Engineer: The target is a DUF2241 domain-containing protein from leotiomyceta: MAAPAPGGTDLPTLLRSMSPTLHQSTFVWATLEGDLQQFKIQQALPHAEMLFREAEGYTLILTETVAQEMELDHTFRCRKITLNVHSSLEASGFIAAVATRLARMEMGCNCVAGYFHDHVFVPVGKEDLVMLELRAMALEQQ

The starting design is a 76-residue minibinder: DDEEYEEDDEENRELIEALKRLLEIIVKVFKRKNGGGEIDKEEIKEMFLEMLKEAYPDNGKVDVDEIFDEFMEEIQ

Folding the sequences together gives this model.
Amino acid sequence: MAAPAPGGTDLPTLLRSMSPTLHQSTFVWATLEGDLQQFKIQQALPHAEMLFREAEGYTLILTETVAQEMELDHTFRCRKITLNVHSSLEASGFIAAVATRLARMEMGCNCVAGYFHDHVFVPVGKEDLVMLELRAMALEQQ
Amino acid sequence: DDEEYEEDDEENRELIEALKRLLEIIVKVFKRKNGGGEIDKEEIKEMFLEMLKEAYPDNGKVDVDEIFDEFMEEIQ
């Protein structure tokens, strides 16, 4: 096969090419009120895996260590898995298939669709099960 | 000590089930590749262990060799 089709038009190809990577760090979700100019948000930004603006403030994903050092309220101790597919933000169906499979395992799925790759964040303690399931999903398409 | 059996029993059971499910898929892929004929137990094990290197690098909770052997006996 030459280059894969544009994202979302060939779900089996996207699933087959998925090569998940489990990151070593433990992450948490934090929230900070105020605008971006606030000192504490400016302190957190260089360490943020993600920043997302909400009506209540900003959601950040940080390593557990940074959140603790900064004394931030945080929740959802999780592990990050990068799916490593050649998909775009225009990909259709791929992240939905992954999220649906994880939901059947009675596991919440917190997904981040990055510019280059999709990522999933899963509860600490479930990372091995999720990695195995993602490998099974990819293998099922061969 | 009784308290060392732990919530890990449920987690270990889930891991064993996931590993056996992965093995079922591996066997199906090899049968399709070989035209539905004979499967080579050593090739299956090599693929299984190679996939575990990235998905389950610290596999001390369960005995993957024992799980493989049990699975292969179940499907003969």

Where do they meet?

Analyst: Mainly along a target helix, where L129, M131, L132, A136 and L139 form a nonpolar strip bordered by K126, D128, E133, R135 and E140. The binder covers it with two helices and a loop. Here, residues numbered above 100 are the target's, and the rest are the binder's. All structures and binding effects are model predictions, not experimental findings.

Engineer: What do E11Y, M51Q and Y56K do?

Analyst: Computed binding goes up, making this mutant the baseline. On the first helix, E11 only grazes G125, whereas Y11 lies against L129, plausibly covering more nonpolar surface. On the second, Q51 keeps methionine's contact with L139 but not R135. Loop residue 56 lets go of D128. No single mutation can be credited.

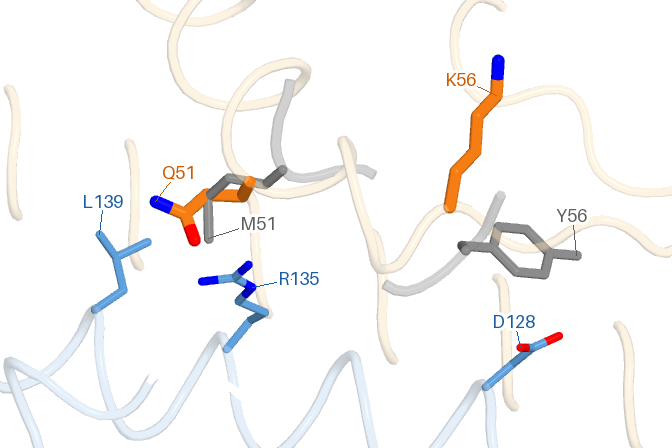
M51Q and Y56K near D128, R135 and L139, with old side chains gray, new ones orange and target residues blue. Dashes in these pictures mark polar contacts in a single prediction; the text goes by what most predictions agree on, which may be fewer bonds.

Engineer: And L15M, L22K and Q51V?

Analyst: They are predicted to destabilize the complex severely. The old residues touch L129, A136 and L139, respectively, but the mutant cannot be placed reliably. Putting lysine's charge against the nonpolar strip is one possible cause.

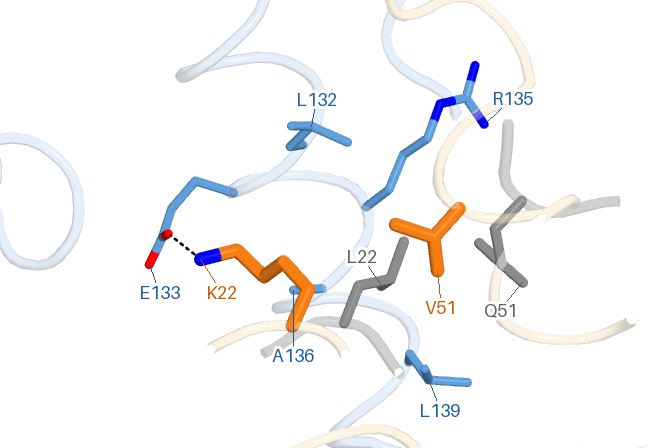
L22K and Q51V with target L132, R135, A136 and L139.

Engineer: How about I25A with R32K?

Analyst: Computed binding is essentially unchanged, so the baseline stays. On the first helix, alanine retains isoleucine's contacts with A136 and L139 but loses E140. K32 hydrogen-bonds to the backbone of Q142, which R32 only brushes. The effects could be small or could cancel.

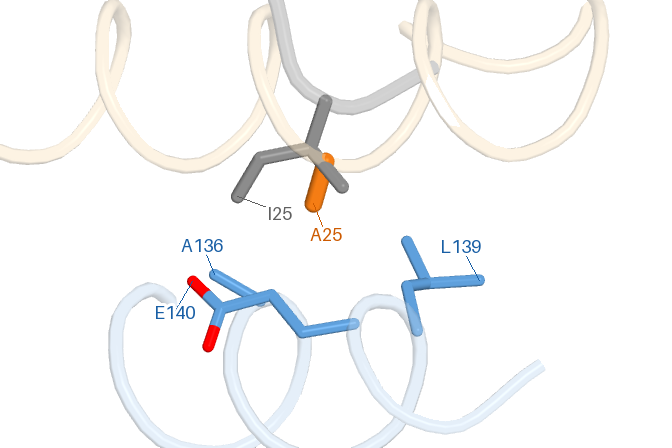
I25A beside target A136, L139 and E140.

Engineer: What happens with L15N, R21I and R32G?

Analyst: Computed binding goes down. N15 trades leucine's packing against L129 for a hydrogen bond to its backbone, and Y11 shifts from L129 to D128. I21 forfeits the salt bridge to E133, and G32 has no lasting contact. Lost packing and lost charge pairing may both matter.

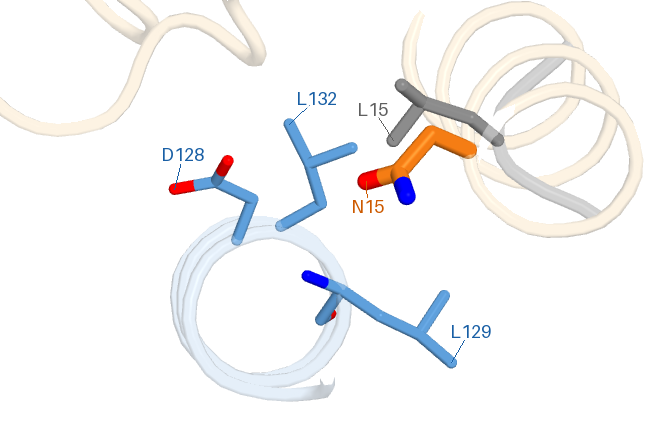
L15N beside target D128, L129 and L132.

Engineer: And the mutant with A18L, L22F and E54Q?

Analyst: It is predicted to destabilize the complex, despite added contacts. L18 reaches L129 as well as L132, F22 extends from A136 to R135 and L139, and Q54 turns a glancing contact with R135 into a hydrogen bond. However, Q51 loses L139, perhaps displaced by the ring.

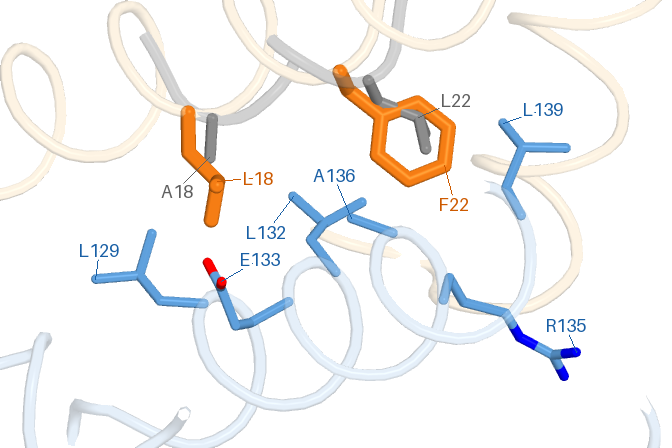
L22F and A18L with target L129, L132, R135, A136 and L139.

Engineer: What about I25A paired with A55L?

Analyst: The pair is predicted to stabilize the complex and joins the baseline. A25 again gives up E140. In the loop, A55 scarcely reaches the target, while leucine settles against M131, L132 and R135. Since the earlier I25A mutant shows no gain, this added hydrophobic packing is the likelier cause.

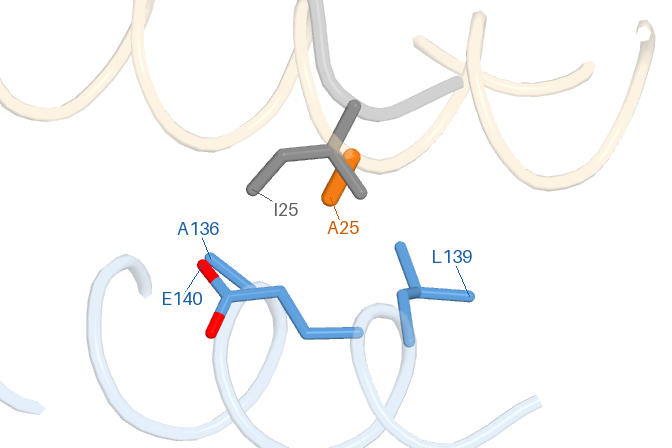
I25A with target A136, L139 and E140.

Engineer: How do L15V, R21Y and Q51D fare?

Analyst: Computed binding goes down sharply. V15 still touches L129. Y21 replaces the E133 salt bridge with packing against R101 and E133 and a hydrogen bond to R104. D51 pairs with R135 but abandons L139. The new contacts apparently cannot repay those lost.

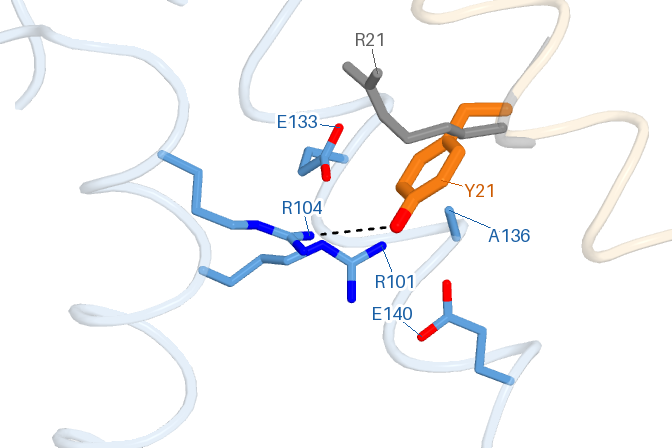
R21Y among target R101, R104 and E133.

Engineer: And L19E, R21K and L55K?

Analyst: A large destabilization of the complex is predicted. K21 preserves the E133 salt bridge, but E19 puts a carboxylate where leucine meets L132, and K55 leaves M131, L132 and R135 for D128. Charges around L132 are probably costly, because they must shed water to cover a nonpolar surface.

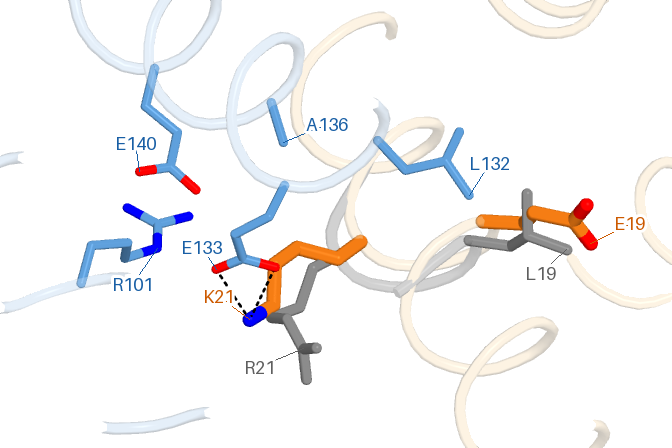
R21K and L19E near target R101, L132, E133 and A136.

Engineer: What comes of E14H, L22M and E54D?

Analyst: Computed binding goes up, and all three carry forward. H14 loses the K126 salt bridge but keeps L129 and adds M105. Flexible M22 touches L132 and R135, where leucine touches R135 and A136. D54 forms a salt bridge with R135, which the longer glutamate only skims. Their contributions cannot be separated.

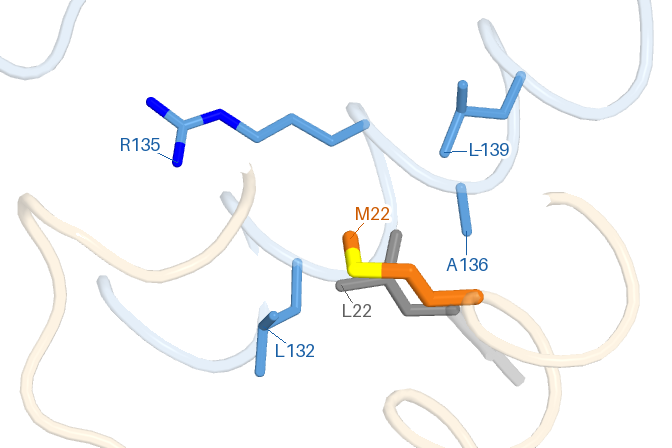
L22M beside target L132, R135, A136 and L139.

Engineer: What about M22F and I26F?

Analyst: They are predicted to destabilize the complex. F22 adds A136 and L139 to methionine's contacts, while residue 26 touches L139 either way. As in the other F22 mutant, Q51 loses L139, which suggests that aromatic bulk crowds this spot.

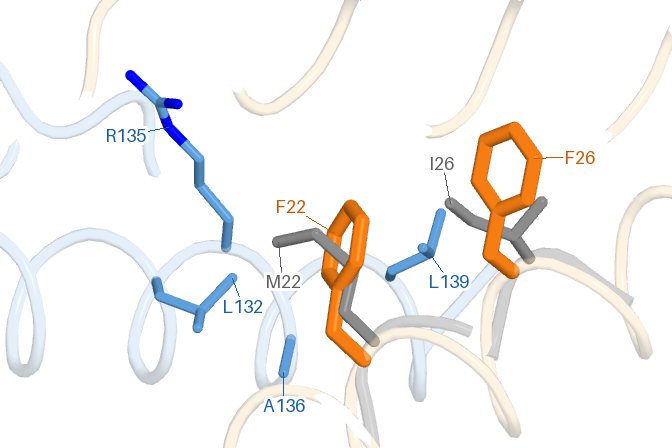
M22F and I26F with target L132, R135, A136 and L139.

Engineer: And Q51F with D54Q?

Analyst: Computed binding goes down steeply. F51 still meets L139, but the backbone hydrogen bond from residue 51 to R135 disappears. Neutral Q54 reduces the R135 salt bridge to a hydrogen bond. A looser hold on that arginine is a reasonable explanation.

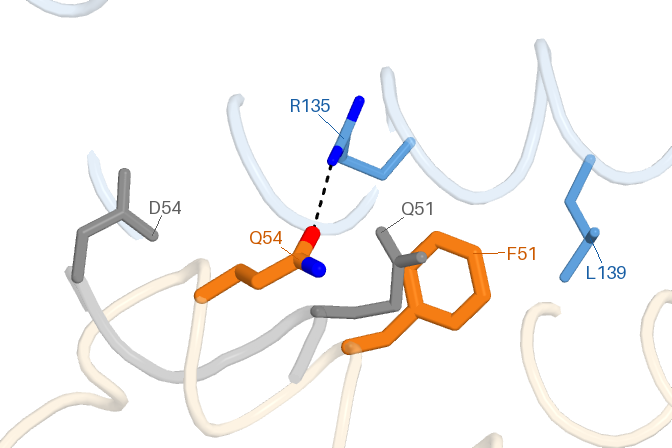
Q51F and D54Q beside target R135 and L139.

Engineer: What do A25L and G60E do?

Analyst: They are predicted to stabilize the complex, giving a new baseline. L25 adds A136 to alanine's contacts with L139 and E140. Nearby, M22 shifts from L132 to A136 and L139, and R21 switches its salt bridge from E133 to E140, away from positive R101. Loop residue 60 has no lasting contact in either form, so leucine seems the likelier contributor.

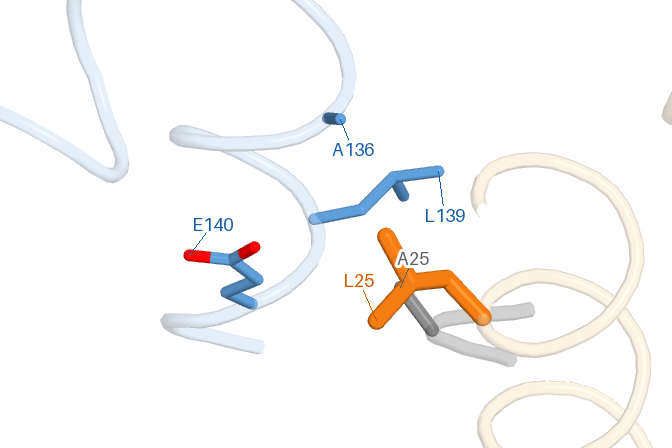
A25L beside target A136, L139 and E140.

Engineer: How about L15V with R32K?

Analyst: Computed binding holds about level, and neither is kept. Valine touches L129 as leucine does, suggesting that a smaller nonpolar residue can serve. K32 loses arginine's hydrogen bond to the Q142 backbone, apparently at little cost.

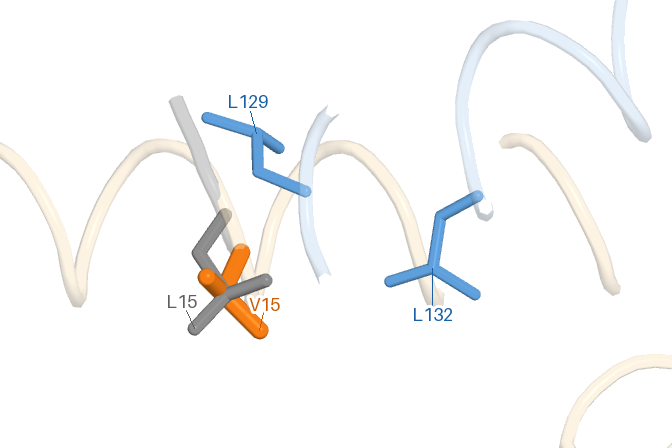
L15V near target L129 and L132.

Engineer: And E10K, L25A and D58V?

Analyst: Computed binding goes down. K10 turns a repulsion with E106 into a salt bridge, and V58 reaches D128 from a previously unengaged loop position. But A25 loses A136, and R21 returns to E133, near R101. That reversal may outweigh the new bridge, though V58 could also hurt.

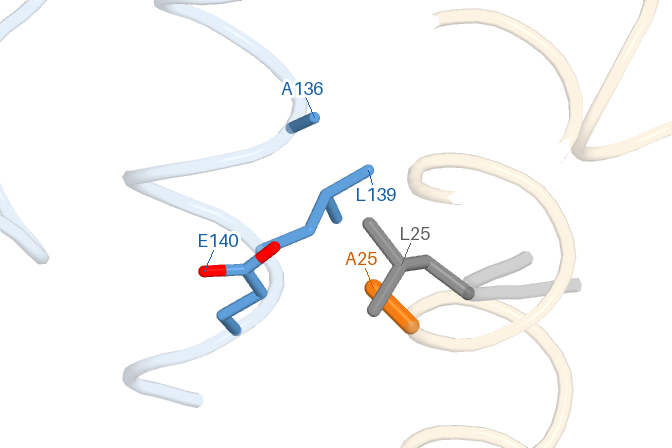
L25A with target A136, L139 and E140.

Engineer: What about D1S, L15V and D58V?

Analyst: This mutant is predicted to destabilize the complex. Residue 1 stays off the target, V15 keeps only a faint version of leucine's L129 contact, and V58 again meets D128. Elsewhere, H14 loses M105 and M22 loses R135. Both D58V mutants fare worse, which casts suspicion on it without isolating it.

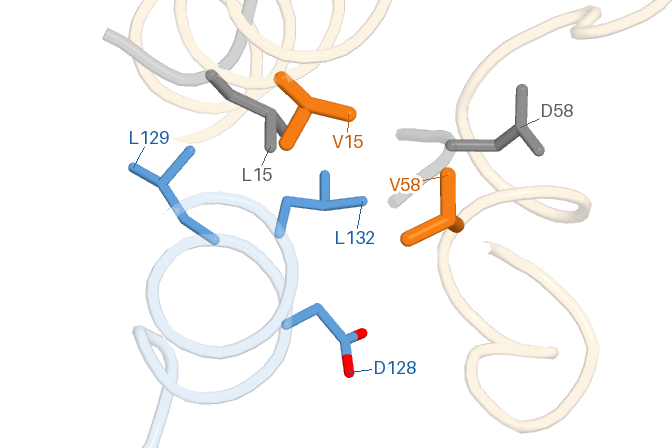
L15V and D58V with target D128, L129 and L132.

Engineer: And I26L with V29I?

Analyst: No clear change in binding is predicted, so the baseline stands. Residue 26 only grazes L139 either way. The larger I29 firms up valine's marginal contacts with L139 and Q142, with no evident benefit.

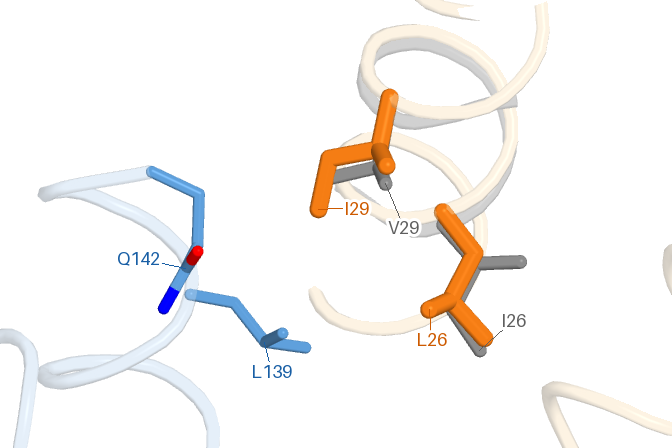
V29I and I26L beside target L139 and Q142.

Engineer: Which design is best overall?

Analyst: The baseline carrying E11Y, E14H, L22M, I25L, M51Q, E54D, A55L, Y56K and G60E. Its computed binding is far above the starting design's, and its interface is confidently modelled.

Its sequence is: DDEEYEEDDEYNRHLIEALKRMLELIVKVFKRKNGGGEIDKEEIKEMFLEQLKDLKPDNEKVDVDEIFDEFMEEIQ

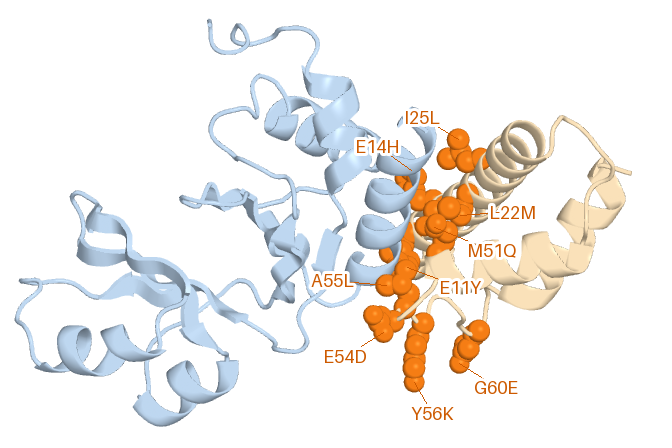
The final complex, with the target pale blue, the binder pale orange and side chains that differ from the start as orange spheres.

Engineer: So what does this target want from a binder?

Analyst: The predictions favor covering its nonpolar strip with uncharged side chains: Y11, H14 and L15 around L129, leucines at 19, 52 and 55 around L132, and M22 and L25 over A136 and L139. Along the border they favor polar partners, with D54 and R21 pairing with R135 and E140, respectively. Q51 links the two regions, touching L139 while its backbone hydrogen-bonds to R135.

They disfavor mutants with charges at 19, 22 or 55, phenylalanine at 22, valine at 58, no positive charge at 21, or valine, aspartate or phenylalanine at 51, although each warning rests on combined mutations. Conservative changes at 26, 29 and 32 appear to matter little. Extra contacts alone do not raise computed binding, so the packing on the strip and the hold on R135 are the features to preserve.